The binder covers a surface of a Parcubacteria methyltransferase domain-containing protein that is built largely from loops, with neighboring helices and a strand contributing. Aromatic side chains, prolines and glycines make up much of this patch.

Target sequence: MAGTGGFLQPEEIIKQLNIKKGMQVADFGCGAGYFVLPLAKAVGEGLVYAFDVLEQALESVRSRAKLQGLFNIETKRCNLEIPSSSGLPDNSLDMVLLANILFQSSKKIDIIKEAKRVLKKGGELVIIDWQENQPMGPPKELIVSTDSIKKMGRDEALTFKKEILVDKYHWGMVFQK

Starting binder, a 63-residue helical minibinder: MTLFDRYEEIIESFDPDKILELAKSLNEDDFRLLIRVIEAFLYNNPDSEEIIKIYSEVMKRAR

Co-folded model of the target and the binder:
């Protein structure tokens, strides 16, 4: 395990996702863009939408994208807990990523509904969040259990497809619209 | 200099007491920004025990 990294390796995670050149994808709650940039490389001629509530995080994404010569990223400041807040059309995206954002929200279902709304039929929702019963991460009461997320997926008529390997601190799951 | 840049400088000090004291003083939005800055360091330094420890301590204050 030496040298494999103990925390969220975006390129290793992205290899487990069926990302294809030309895809339209979104990172909901993108932060400083550590999934956005590898996603932008992976989709090639496709497009990555990077959403966050914090303009300063989006500025970092834009700066890092420019330094790496990546021009297929669109950033937008929005609160994804608000219905239709992304401004994207229904059924427009191939994939939406929710990495480490659901634990921070009291309106988790509203975020999942917005992700579902913008996904194409057959499009995939990828969710990564904190494992239970480990010392790293947020307080226990904020942890989203795997049983809870599978229930939320069923309630939204999203089909659980598979688990993905993330790291020892996180679980990852793929759902399909 | 952006607030993001200022947080980067503080994190680069690798002073856990200073970083934790900053985290305790922040409102919710600024705390979320601090988290995003630390995550950027983890992306570039995924095996750093120092950064992992800092992140773990700061995350104990997540709300």
């Amino acid at each position: 395990m030496a040298g494999t990294g103990g925390f969220l390796q975006p390129e290793e995670i992205i290899k487990q996702l069926n990302i294809k050149k030309g895809m339209q994808v979104a990172d909901f709650g993108c932060g400083a863009g550590y999934f956005v940039l590898p996603l932008a490389k992976a989709v090639g001629e496709g497009l990555v939408y990077a959403f966050d509530v914090l303009e300063q995080a989006l500025e970092s994404v834009r700066s890092r994208a420019k330094l790496q010569g990546l021009f297929n990223i669109e950033t937008k400041r929005c609160n994804l807990e608000i219905p239709s807040s992304s401004g994207l059309p229904d059924n427009s995206l191939d994939m939406v990523l929710l990495a480490n954002i659901l634990f921070q929200s009291s309106k988790k279902i509203d975020i999942i509904k917005e992700a579902k709304r913008v996904l194409k039929k057959g499009g995939e929702l990828v969710i990564i969040d904190w494992q239970e019963n480990q010392p790293m991460g947020p307080p226990k009461e904020l942890i989203v259990s795997t049983d809870s997320i599978k229930k939320m997926g069923r309630d939204e008529a999203l089909t659980f497809k598979k688990e993905i390997l993330v790291d020892k601190y996180h679980w990852g799951m793929v759902f399909q619209k | 200099m952006t607030l993001f840049d200022r947080y980067e400088e503080i994190i680069e000090s690798f002073d856990p007491d200073k970083i934790l004291e900053l985290a305790k003083s922040l409102n919710e939005d600024d705390f979320r920004l601090l988290i995003r800055v630390i995550e950027a360091f983890l992306y570039n330094n995924p095996d750093s025990e120092e950064i992992i420890k800092i992140y773990s301590e700061v995350m104990k204050r997540a709300r």

At the start, binder helix 1 rests against target A32, Q56 and S60. Helix 3 runs past target L54, Y34 and F7, while helix 4 faces target W130 and the loop around M136. All structures and effects on binding described here come from computational prediction, not from measurement. Each variant makes one substitution in the parent, the best binder up to that point.

## Variant 1: S56->T

Binder S56, on helix 4, only grazes target P135, M136 and G137. Threonine here is expected to help and is carried forward. T56 lies against target M136 and hydrogen-bonds to the G137 backbone, while several nearby contacts rearrange. Its branched side chain may help position the hydroxyl in this parent.

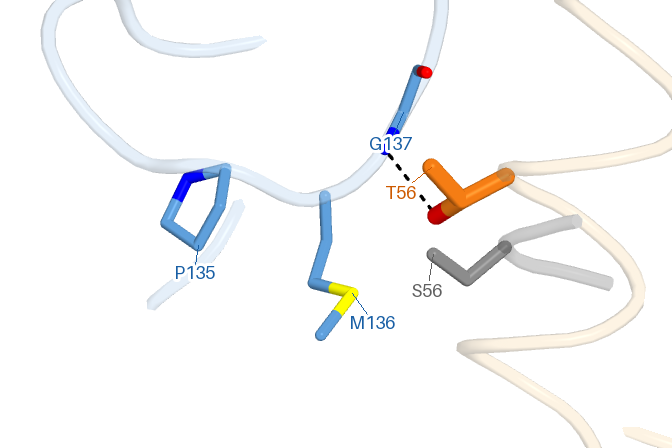
S56->T beside target P135, M136 and G137, with the old side chain gray, the new one orange and target residues blue. Here and below, any dashes link polar atoms that lie close in one sampled model; the text counts only contacts that most of the models share.

## Variant 2: Y43->K

On helix 3, binder Y43 nestles among target F7, L8, P10, Y34 and F35. The lysine variant ranks lower and is dropped. Its placement is too uncertain to read contacts from, though a flexible, charged chain is plausibly a poor substitute for a ring in such nonpolar surroundings.

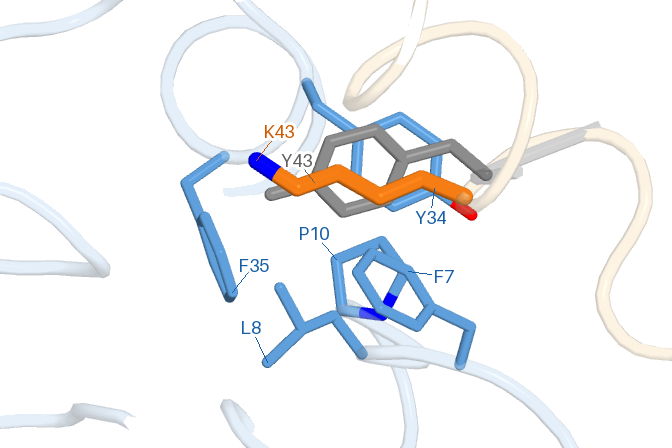
Y43->K with target F7, L8, P10, Y34 and F35.

## Variant 3: M59->W

Binder M59, on helix 4, touches target F103 and P138. With tryptophan the modelled interaction gets stronger, making this the new parent. W59 keeps both partners and reaches target P139 and L142. Proline rings sit well against aromatic faces, so the broad indole probably covers this patch more fully.

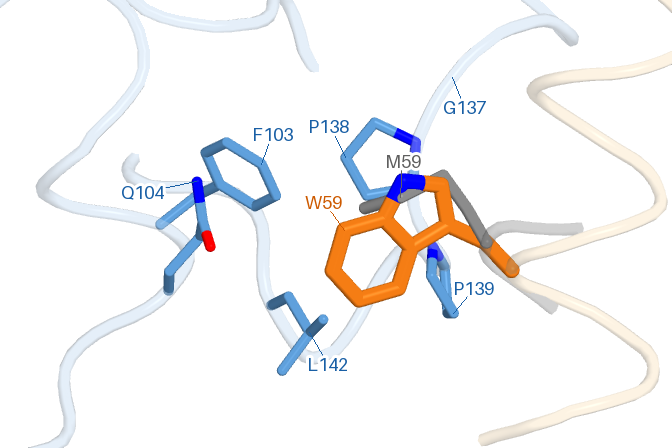
M59->W with target F103, P138, P139 and L142.

## Variant 4: Y43->D

Aspartate now replaces the binder tyrosine that contacts target F7, L8, P10, Y34 and F35. This is computed to be strongly unfavorable, and Y43 stays. D43 reaches only target Y34, and other helix 3 contacts disappear. A short carboxylate likely leaves the hollow unfilled and is costly to shield from water.

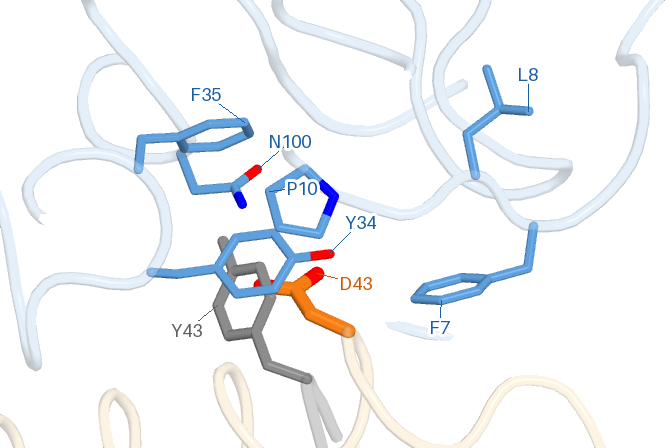
Y43->D with target F7, L8, P10, Y34 and F35.

## Variant 5: R36->K

Binder R36, on helix 3, lies along target G31 and L54 and forms a salt bridge with target D52. Lysine ranks about level with the parent and is not adopted. K36 preserves these interactions, suggesting that the two long, positive side chains are interchangeable here.

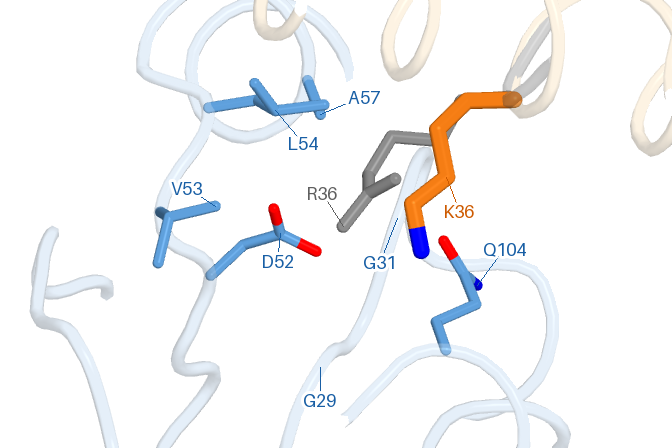
R36->K near target G31, D52 and L54.

## Variant 6: I52->L

Binder I52, on helix 4, meets target F7, W130, M136 and Y169. The switch to leucine is computed to be favorable and is kept. L52 touches the same group except F7, so the contacts do not explain the gain. Leucine's greater preference for helices may contribute.

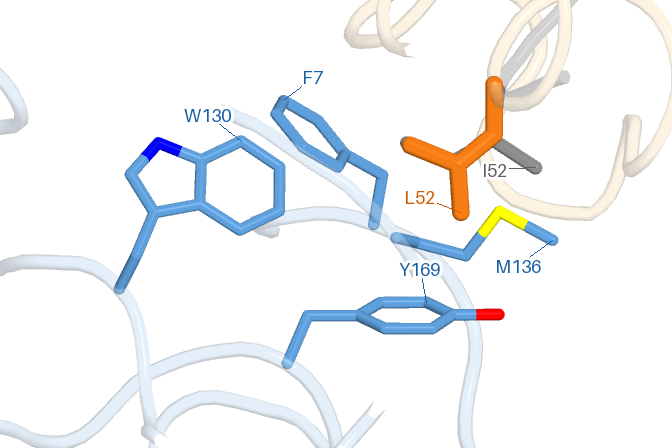
I52->L among target F7, W130, M136 and Y169.

## Variant 7: E39->M

In this parent, binder E39 on helix 3 just brushes target Q104. Methionine is expected to hurt, so glutamate remains. M39 reaches target W130, and binder Y43 gains a hydrogen bond to target N100. However, binder A40, Y43 and N44 lose interactions with target Y34 or F35, which may outweigh those gains.

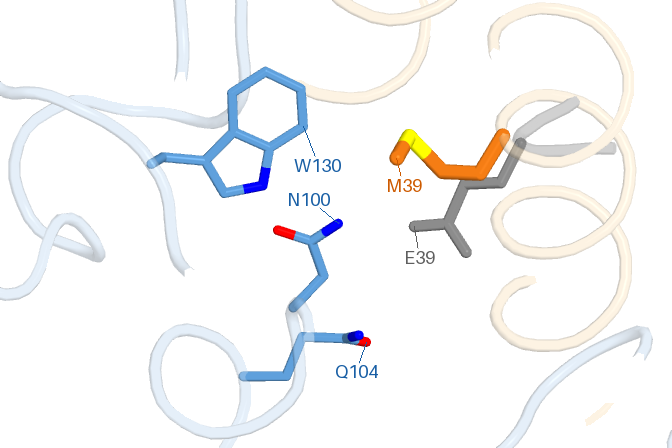
E39->M near target N100, Q104 and W130.

## Variant 8: N44->E

Binder N44, at the end of helix 3, leans on target Y34 and hydrogen-bonds to it. The glutamate variant ranks higher and becomes the parent. E44 makes the same interactions, leaving the reason unclear, although its longer chain might fit better along the ring.

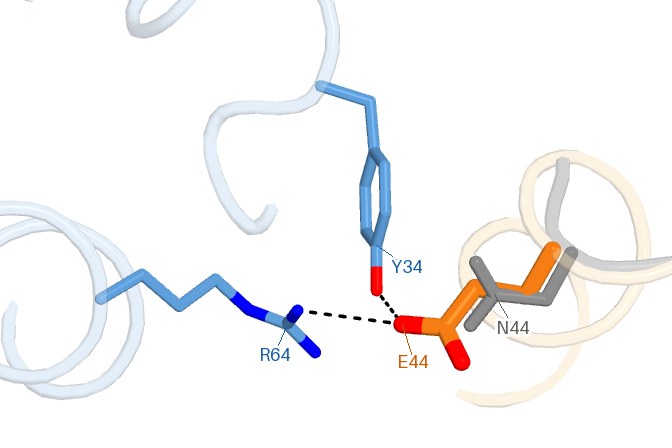
N44->E with target Y34 and R64.

## Variant 9: K60->N

Binder K60, on helix 4, touches target P139 and hydrogen-bonds to the P135 backbone. Asparagine leaves the modelled interaction essentially unchanged, and lysine is retained. N60 still touches target P139 but bonds to the G137 backbone instead, apparently an even trade.

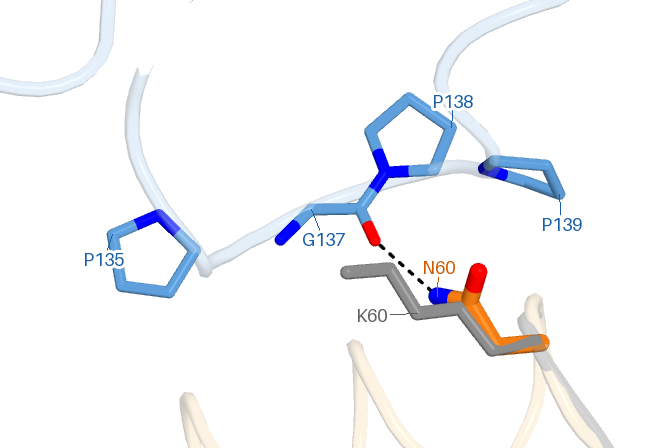
K60->N beside target P135, G137 and P139.

## Variant 10: E44->A

Alanine trims back binder E44, which rests on target Y34 and hydrogen-bonds to it. The modelled interaction gets weaker, so the parent stands. A44 has a backbone hydrogen bond to target Y34 but no longer lies against it, probably because a methyl group is too short.

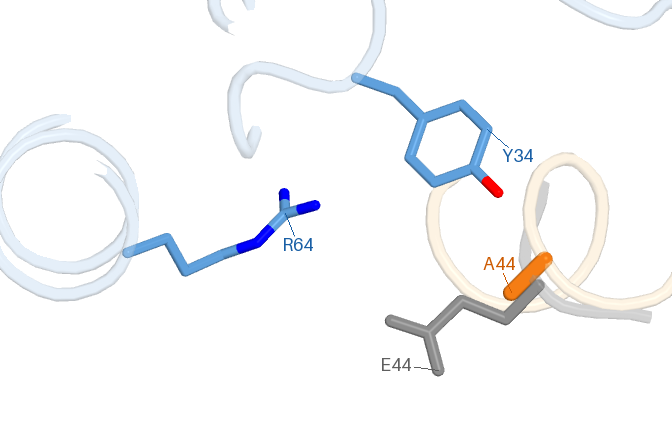
E44->A with target Y34 and R64.

## Variant 11: Y43->K

Lysine is tried in the updated parent, where binder Y43 still contacts target F7, L8, P10, Y34 and F35. It ranks far lower and is discarded. K43 retains target F7, L8 and Y34 but misses P10 and F35, while binder A40 and E44 lose hold of Y34. The tyrosine ring seems both to fill the hollow and to seat its neighbors.

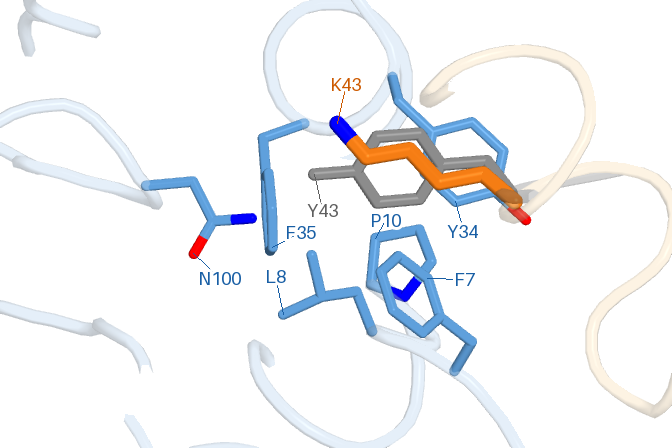
Y43->K among target F7, L8, P10, Y34 and F35.

## Variant 12: T56->A

Binder T56 sits against target M136 and hydrogen-bonds to the G137 backbone. Alanine is expected to hurt a great deal and is not kept. A56 touches both residues but has no hydroxyl for the bond, and binder K60 loses target P135 and P139. That hydroxyl likely helps fasten helix 4 to the loop.

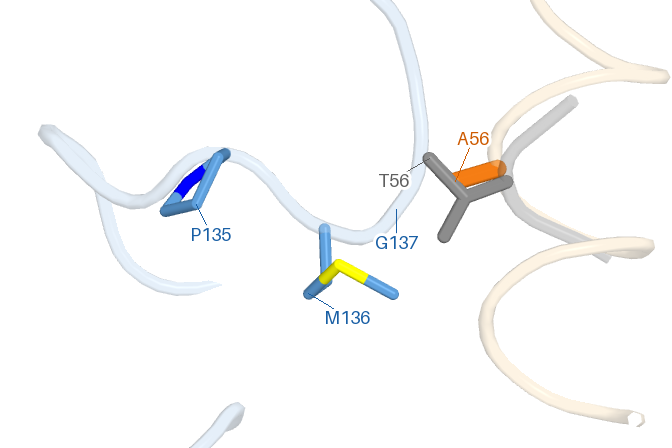
T56->A beside target P135, M136 and G137.

## Variant 13: R36->T

Threonine replaces binder R36, which contacts target G31 and L54 and pairs with target D52. The variant ranks higher and takes over as parent. T36 gives up the salt bridge and settles against target G31 and A32, while binder R32 picks up target L54. A compact side chain may fit better here, and salt bridges often yield little once the cost of shedding water is paid.

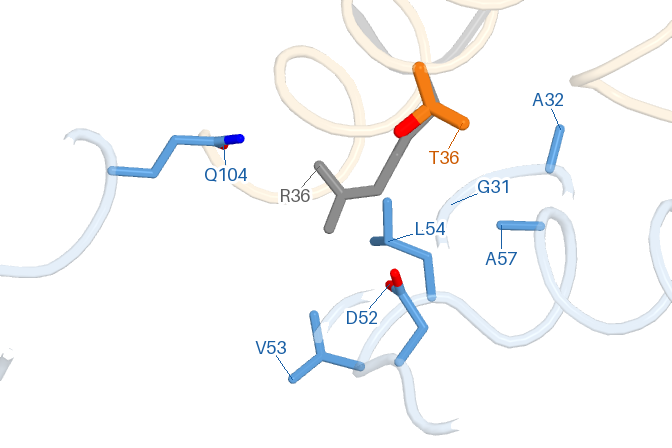
R36->T near target G31, A32, D52 and L54.

## Variant 14: E44->I

Binder E44, with its close contact and hydrogen bond to target Y34, becomes isoleucine. The computed effect is about neutral, and E44 stays. I44 lies against target Y34 without the bond. Together with the alanine result, this suggests that covering the ring matters more than bonding to it.

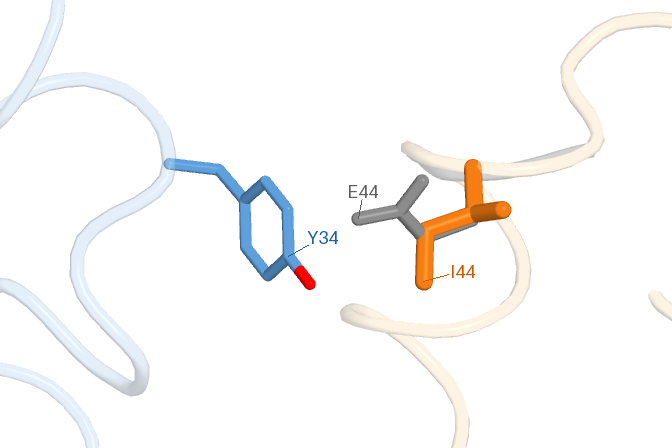
E44->I against target Y34.

## Variant 15: A40->Q

Binder A40, on helix 3, also touches target Y34. Glutamine is computed to be unfavorable, so alanine is retained. Q40 has the same partner and adds none. The contacts give no clear cause, though a larger polar group may be awkward to accommodate.

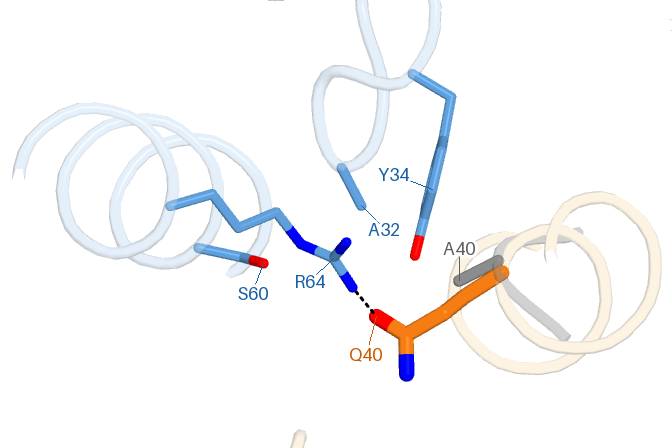
A40->Q near target A32, Y34, S60 and R64.

## Variant 16: T56->S

Binder T56, which contacts target M136 and bonds to the G137 backbone, reverts to serine. The modelled interaction hardly changes, and threonine is kept. S56 maintains both interactions, unlike the serine in the starting binder. Threonine's earlier advantage therefore seems to depend on context, with the hydroxyl being what counts in this parent.

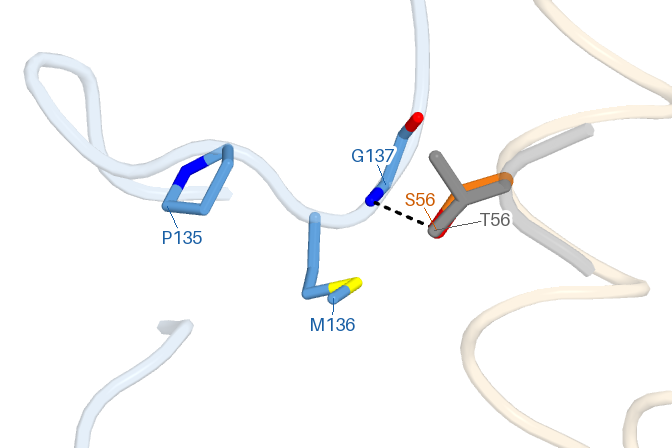
T56->S beside target P135, M136 and G137.

## What the target asks of a binder

The best design overall is variant 13, carrying R36->T, N44->E, I52->L, S56->T and M59->W. It ranks far higher than the start, and its interface is predicted with confidence.

Final binder: MTLFDRYEEIIESFDPDKILELAKSLNEDDFRLLITVIEAFLYENPDSEEILKIYTEVWKRAR

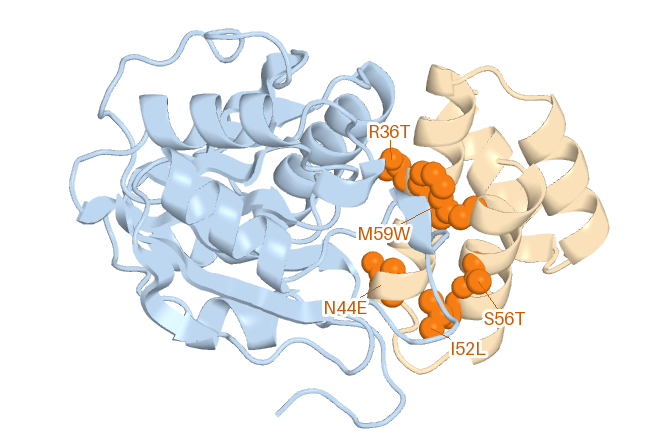
The final complex, with the target pale blue, the binder pale orange and side chains that differ from the start as orange spheres.

On binder helix 3, the predictions favor tyrosine at 43, filling the hollow lined by target F7, L8, P10, Y34 and F35. Beside target Y34, they favor a small alanine at 40 and a side chain large enough to cover the ring at 44, either glutamate or isoleucine. At 36, compact threonine is preferred to keeping the salt bridge with target D52.

On helix 4, they favor leucine at 52 against target M136 and Y169, a hydroxyl at 56 for the target G137 backbone, and tryptophan at 59 across target F103, P138, P139 and L142. Position 60 accepts lysine or asparagine, each bonding to the target loop's backbone.

The substitutions predicted to be most costly, and so most worth avoiding, are lysine or aspartate at binder position 43 and alanine at 56. Methionine at 39, glutamine at 40 and alanine at 44 are also computed to be unfavorable.